Client: The target is the terminase from Faecalibaculum rodentium.

Target sequence: MKAKSKEFYKKRIIKDMTELGIYRPQFDQQIEQLAMTYYMRDLNLQQWEEADGFAQFIPYTNKAGATNISKHPGYLNNLQYGEQILKYLKSLGLTPTDAKKLNISLDTESDDFDDFVT

Starting minibinder: SDELEKEIDKLVDEEFSVSNLSSELKNLLEDIVEVFKYMFRNVVRNIVKEAIKNAEDEKERKKKIKEQKKFIKEQAKEMQKDLLKLLKQFLGLQ

Folding the sequences together gives this model.
Amino acid sequence: MKAKSKEFYKKRIIKDMTELGIYRPQFDQQIEQLAMTYYMRDLNLQQWEEADGFAQFIPYTNKAGATNISKHPGYLNNLQYGEQILKYLKSLGLTPTDAKKLNISLDTESDDFDDFVT
Amino acid sequence: SDELEKEIDKLVDEEFSVSNLSSELKNLLEDIVEVFKYMFRNVVRNIVKEAIKNAEDEKERKKKIKEQKKFIKEQAKEMQKDLLKLLKQFLGLQ
Repeated sequence: MKAKSKEFYKKRIIKDMTELGIYRPQFDQQIEQLAMTYYMRDLNLQQWEEADGFAQFIPYTNKAGATNISKHPGYLNNLQYGEQILKYLKSLGLTPTDAKKLNISLDTESDDFDDFVT
Repeated sequence: SDELEKEIDKLVDEEFSVSNLSSELKNLLEDIVEVFKYMFRNVVRNIVKEAIKNAEDEKERKKKIKEQKKFIKEQAKEMQKDLLKLLKQFLGLQ
């Protein structure tokens, strides 16, 4: 995977916000931060693939002789970027069909995810 | 190698499933979900390649891949758990 330019991500964000009718210049700073976060996430994926071939885990052996696995820093970084991207999307009202509706009425029961997983 | 890539795709489809996301949630989170699937595909590729690097024939390769299926399932569960945690935080779910 090759990371795109920050301007590519910014252009995509502004296009999405414009199509939803929610773009305003007051959001430009948050849009820049979101674009940077997308860029850094994809750069992390690119560097992880180039350096370690997407190794997800680093094996180690504890003092008892058992072999354990810890998550690769590239994977952990992707989780952090994902979390930050979602926070920015929420703050900008970028939701699937109605940004204001989602921001206002996000009152979903905790068990709804069981339908998603199975 | 085309056959190996097809086997990897099959393992990914069998073990990493985020099917049944609502269409609305899927569209919003398609980017994040796609990144997780991409990462998992590459995790499986690395597990398979390491398992078969010293295999001498196709029979031994198939045996070594079969031995990894439990570990692949464990990785899928862990990645799905991480993905669900992100989605729940975004939606304000507990």

Consultant: All structures and binding outcomes here are computed predictions, not laboratory measurements.

Client: The first step is S22A/E24K on the binder. What happens?

Consultant: S22 and E24 sit in a loop, and neither holds a contact with the target. The pair ranks about level with the start, which remains the working design. The binder shifts, but A22 stays unengaged and K24 only grazes target I104, probably too little to matter.

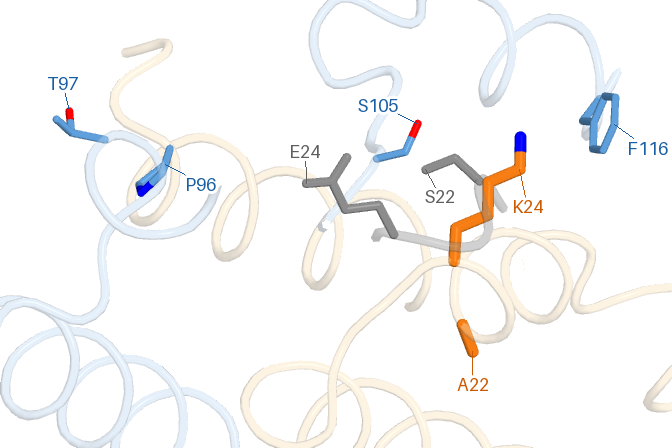
S22A/E24K near target P96, T97, S105 and F116, with old side chains gray, new ones orange and target residues blue. Dashes in these pictures mark polar contacts in a single prediction; the text counts only contacts that most of the models share.

Client: What about Q75V?

Consultant: Q75, on binder helix 3, just brushes target F57. The edit ranks better and enters the working design. V75 packs against F57, and in the shifted pose so does binder M79. Binder L4 and E7 reach target F116, while binder L84 leaves target F113. A compact nonpolar side chain plausibly suits the aromatic ring better than an amide does, though the repositioning may also contribute.

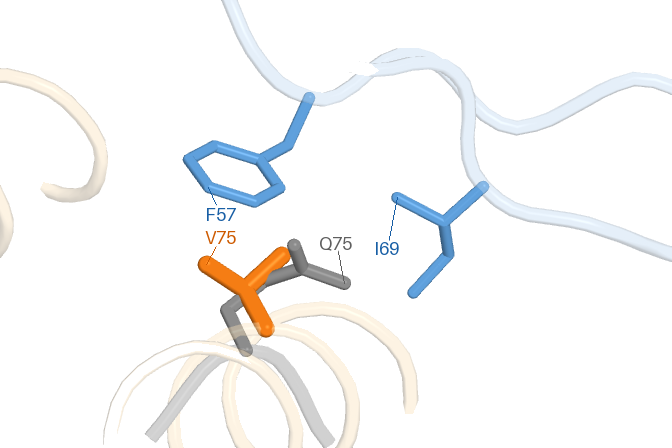
Q75V beside target F57 and I69, with the old binder laid onto the new pose.

Client: And F71V, a turn away on that helix?

Consultant: F71 lies against target F57, P59 and I69. The calculation has no real preference, so F71 stays. V71 keeps only P59. The pose moves, binder V75 picks up target I69, and binder L4 and E7 lose target F116. V75 may partly cover for the missing ring.

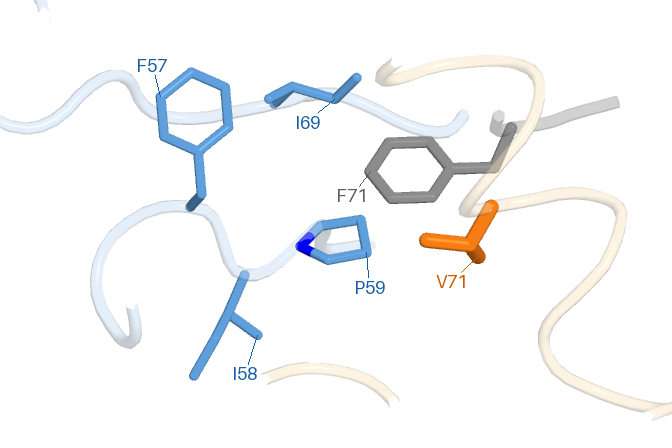
F71V with target F57, I58, P59 and I69.

Client: How does S17M/V43F fare?

Consultant: Loop residue S17 shares a backbone-to-backbone hydrogen bond with target S105, and V43 on helix 2 meets target W48, Q56 and F57. By the model, the variant is about as likely to bind, and it is set aside. M17 makes no lasting contact and F43 retains only F57. Target F116 loses binder L4 and E7, but new packing on target Y75 and I69 may compensate.

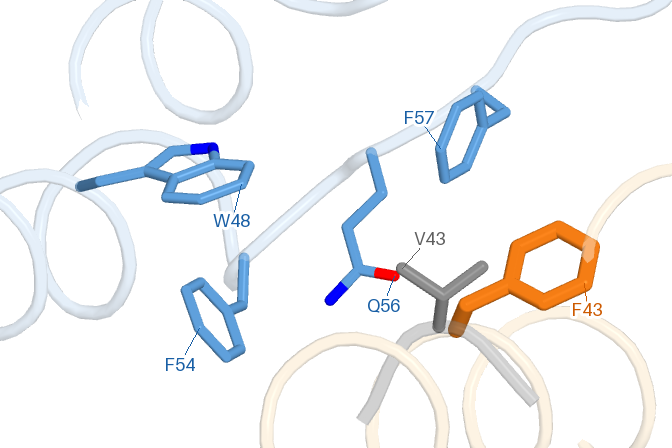
V43F among target W48, F54, Q56 and F57.

Client: What does K62H/I72L do?

Consultant: Both are on helix 3, where K62 rests on target V117 and T118, and I72 on target F113. The edits are predicted to be harmless, without earning a place. H62 lets go of the target, while L72, similar in size and character to isoleucine, keeps F113. The lysine's contacts with the target's tail thus seem dispensable.

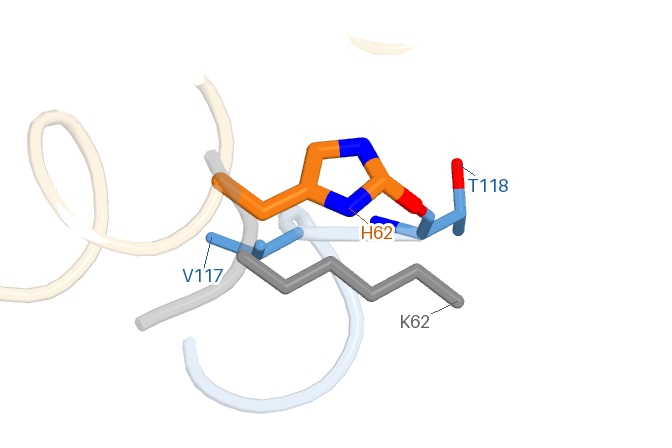
K62H near target V117 and T118.

Client: And F36I/L91R?

Consultant: F36 on helix 2 touches target L79; L91 on helix 3 sits against target P96, A99 and L102. The ranking hardly moves, and neither edit is kept. I36 only skims L79, and R91 lies against target L106 instead. As the binder shifts, it gives up contacts with target F116 and I104 and gains others with F113 and K90, perhaps an even trade.

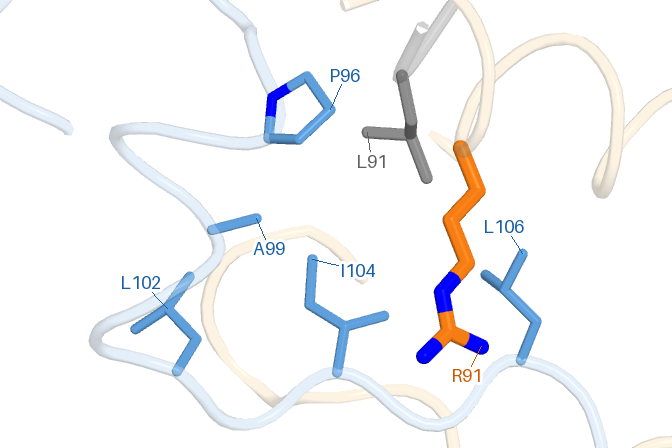
L91R with target P96, A99, L102, I104 and L106.

Client: What comes of R61F/Q80Y?

Consultant: On helix 3, R61 grazes target V117 and Q80 leans on target L106. The calculation neither favors nor disfavors the pair, so the working design stands. F61 finds no regular partner. Y80 spans target L106, D107 and T108 and hydrogen-bonds to the D107 backbone, while binder K73 gains a salt bridge to target D114. The contacts don't explain why these additions bring no gain.

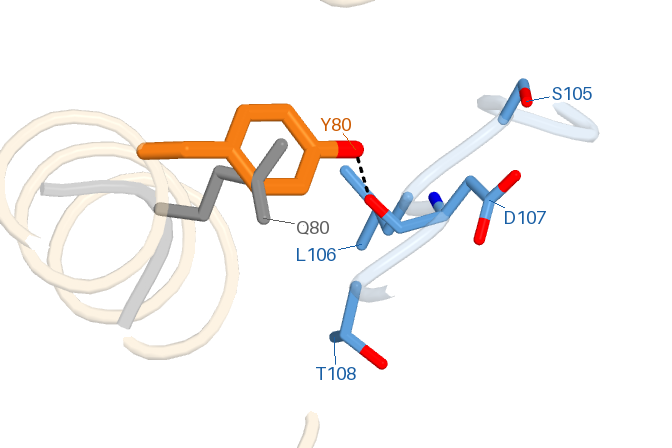
Q80Y alongside target S105, L106, D107 and T108.

Client: How about I8Y/F71L?

Consultant: I8 on helix 1 contacts target F116, and F71 covers target F57, P59 and I69. This variant ranks about the same and is not carried forward. Y8 still meets F116, and L71 holds only P59. As with valine, a smaller nonpolar residue appears sufficient at binder position 71.

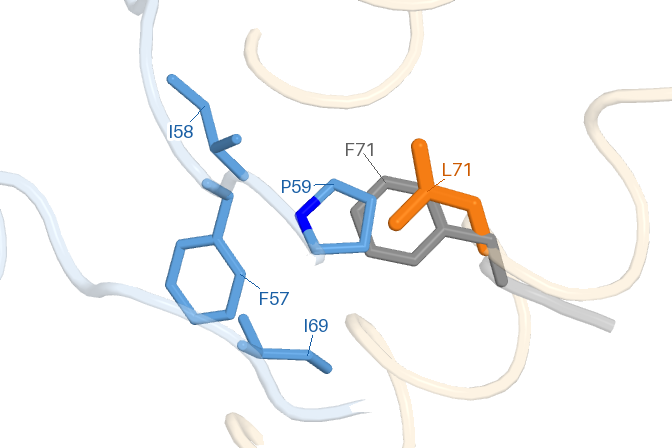
F71L with target F57, I58, P59 and I69.

Client: What happens with V35N/M39I?

Consultant: These are neighbors on one face of helix 2. V35 touches target R41 and L45, and M39 touches target L45, W48, Y75 and N78. The calculation favors the pair, and both join Q75V in the working design.

N35 stays against R41 and forms a hydrogen bond to N78, while I39 keeps L45, W48 and N78. Binder Y38 loses its hydrogen bonds to target E49 and the M1 backbone, and binder E7 leaves target F116. Possibly the amide gives N78 a polar partner while the less flexible isoleucine preserves the nonpolar packing. The edits come together, so neither can take the credit alone.

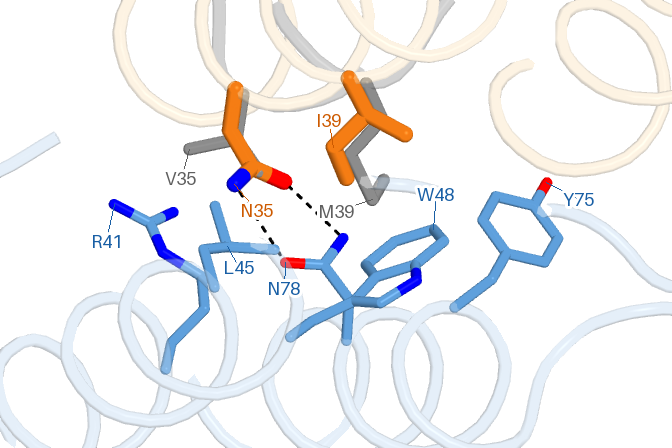
V35N/M39I among target R41, L45, W48, Y75 and N78.

Client: And Q80K?

Consultant: In the new working design, Q80 on helix 3 has no persistent target contact. Lysine is predicted to be harmless but no help, so glutamine stays. K80 reaches target L106, binder Y38 regains its bond to the target M1 backbone, and contacts form with target I104 and F116. As with tyrosine, added contact from this position seems to count for little.

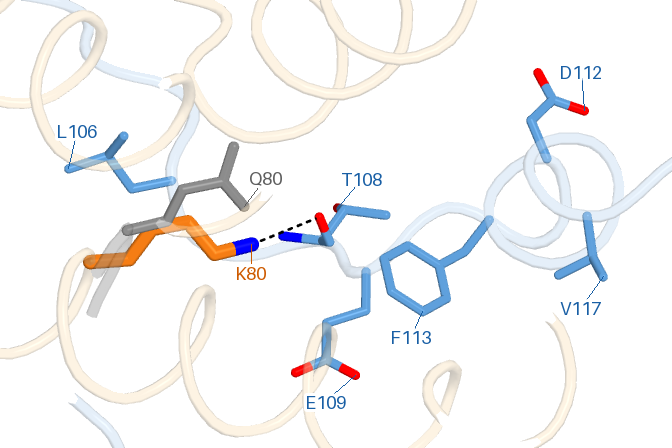
Q80K with target L106, T108, E109, D112, F113 and V117.

Client: The next step is L28I/L84K. How does it compare?

Consultant: L28 on helix 2 nestles against target L89 and L94, and L84 on helix 3 against target L106. The model finds binding about equally likely, and the pair is dropped. I28 keeps only L89, and K84 disengages. Fresh contacts with target N103, M1 and Y75 may offset those losses.

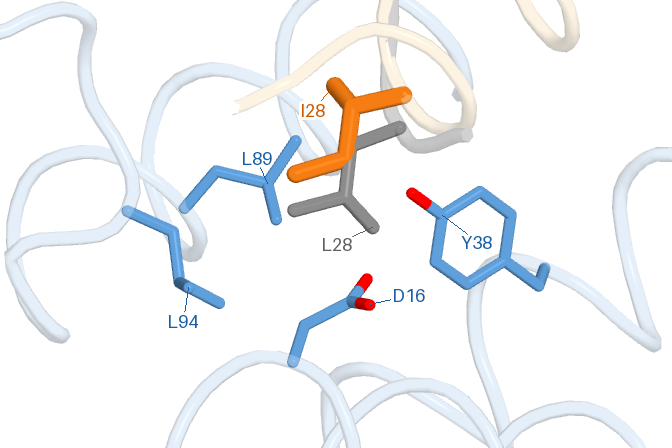
L28I, from the paired edit, with target D16, Y38, L89 and L94.

Client: What about L21V?

Consultant: L21 is a loop residue with no settled partner on the target. The ranking is essentially unchanged, so leucine remains. The pose shifts and V21 lightly brushes target N103 and I104, which suggests this loop is peripheral.

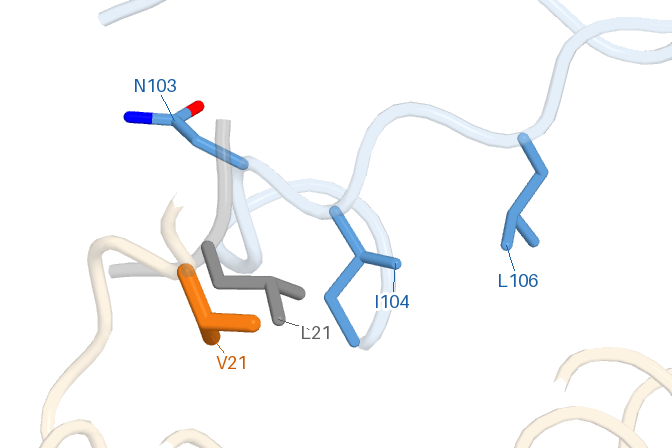
L21V near target N103, I104 and L106.

Client: And L28I on its own?

Consultant: Again L28 starts against target L89 and L94. The edit is predicted to be harmless, with no benefit to carry forward. This time I28 holds both leucines, and binder I39 and L86 gain contacts with target Y75 and L86, respectively. Either isomer apparently fits this nonpolar patch.

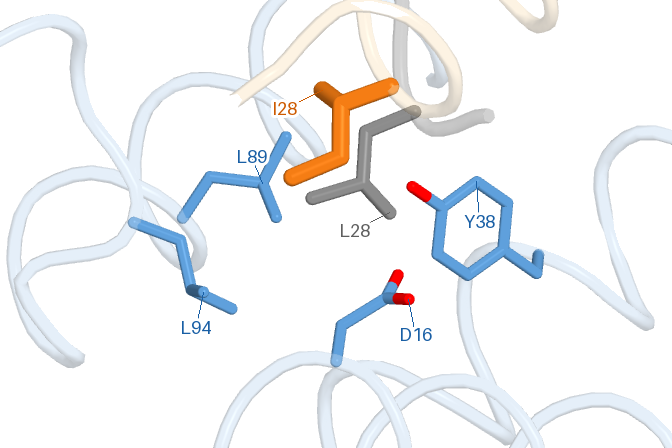
L28I alone, with target D16, Y38, L89 and L94.

Client: What does N42M do?

Consultant: N42 on helix 2 rests against target F54. The calculation is indifferent, and N42 stays. M42 also lies on F54. In the shifted pose, binder L28 swaps target L89 for T95, and binder V43 loses target Q56. A greasier side chain seems to add little where asparagine already reaches the ring.

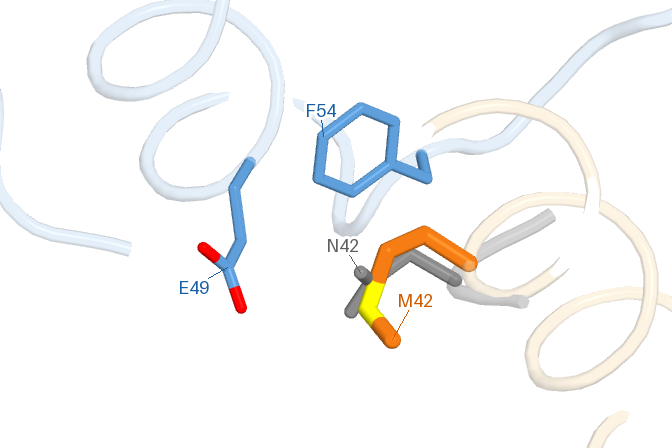
N42M beside target E49 and F54.

Client: How does V43L/E74Y turn out?

Consultant: V43 on helix 2 now touches target Q56, and E74 on helix 3 skims target I69. The pair ranks alongside the working design without replacing it. L43 reaches both Q56 and F57 on the target, while Y74 packs against target N68 and I69 and hydrogen-bonds to the T67 backbone. Binder N46 and E78 lose packing on target F54 and K71, respectively, which may cancel the gains.

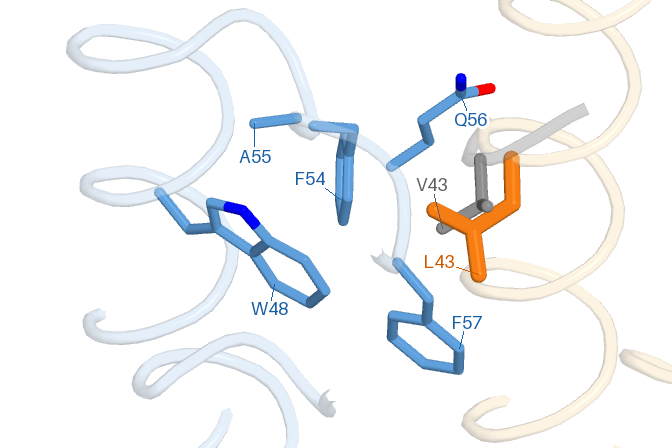
V43L among target W48, F54, A55, Q56 and F57.

Client: And S17N/F90Y?

Consultant: Loop residue S17 now lacks a stable contact, whereas F90 on helix 3 sits among target L86, L89, K90, T95 and P96. By the model, binding is about as likely as before, so neither edit is kept. N17 grazes target S105 and L106. Y90 keeps all that packing except K90 and adds a hydrogen bond to the target L94 backbone, while helix 1 gains contacts with target F113 and F116. The new bond may only repay the cost of taking the hydroxyl out of water.

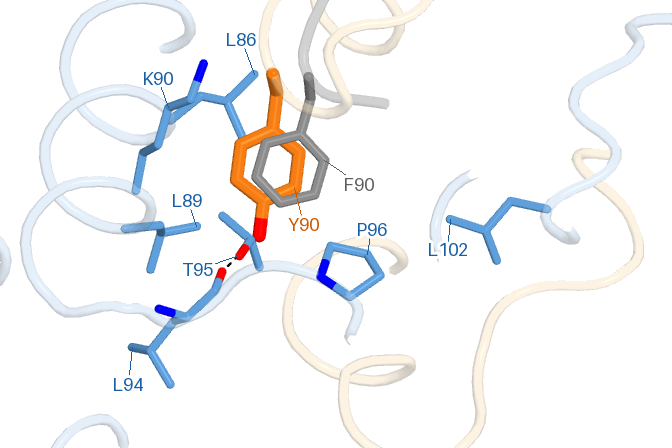
F90Y with target L86, L89, K90, L94, T95, P96 and L102.

Client: Which design is best overall?

Consultant: The one carrying V35N/M39I/Q75V. It ranks far better than the start, and its interface is predicted with confidence.

Final sequence: SDELEKEIDKLVDEEFSVSNLSSELKNLLEDIVENFKYIFRNVVRNIVKEAIKNAEDEKERKKKIKEQKKFIKEVAKEMQKDLLKLLKQFLGLQ

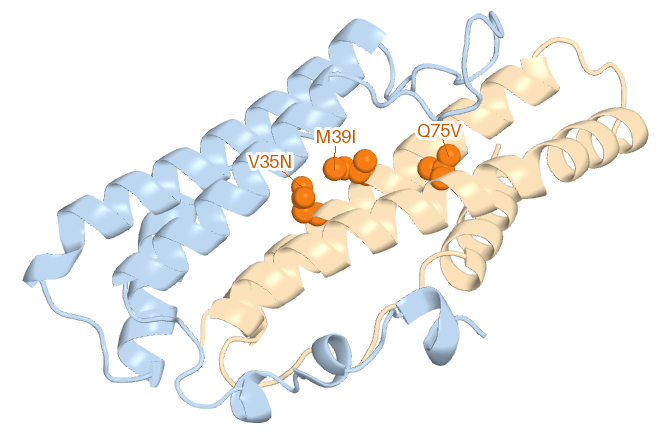
The final complex, with the target pale blue, the binder pale orange and the side chains of V35N/M39I/Q75V as orange spheres.

Client: So what does this target want from a binder?

Consultant: The predictions favor nonpolar packing from helices 2 and 3, combined with well-placed polar partners. Binder L28, I32, F90 and L91 cover the patch around target L86, L89, L94 and P96. Binder F36 and M79 meet target Y75, and binder Y38, N42 and N46 gather at target F54. Acidic side chains answer the target's positive charges: binder D31 pairs with target R12 and R41, and binder E78 and D82 with target K71, though no step tests those bridges.

The favored edits are a small nonpolar residue at binder position 75, and asparagine at 35 together with isoleucine at 39, by target N78 and W48. V75's packing on target F57 is not among the final design's main contacts, so its lasting role is uncertain.

No step is plainly disfavored, so the predictions rule out no side chain. What to avoid is counting on extra contact for its own sake: variants with tyrosine at binder positions 74, 80 or 90, more bulk at 42 or 43, or edits in the loop from 17 to 24 all bring no predicted gain.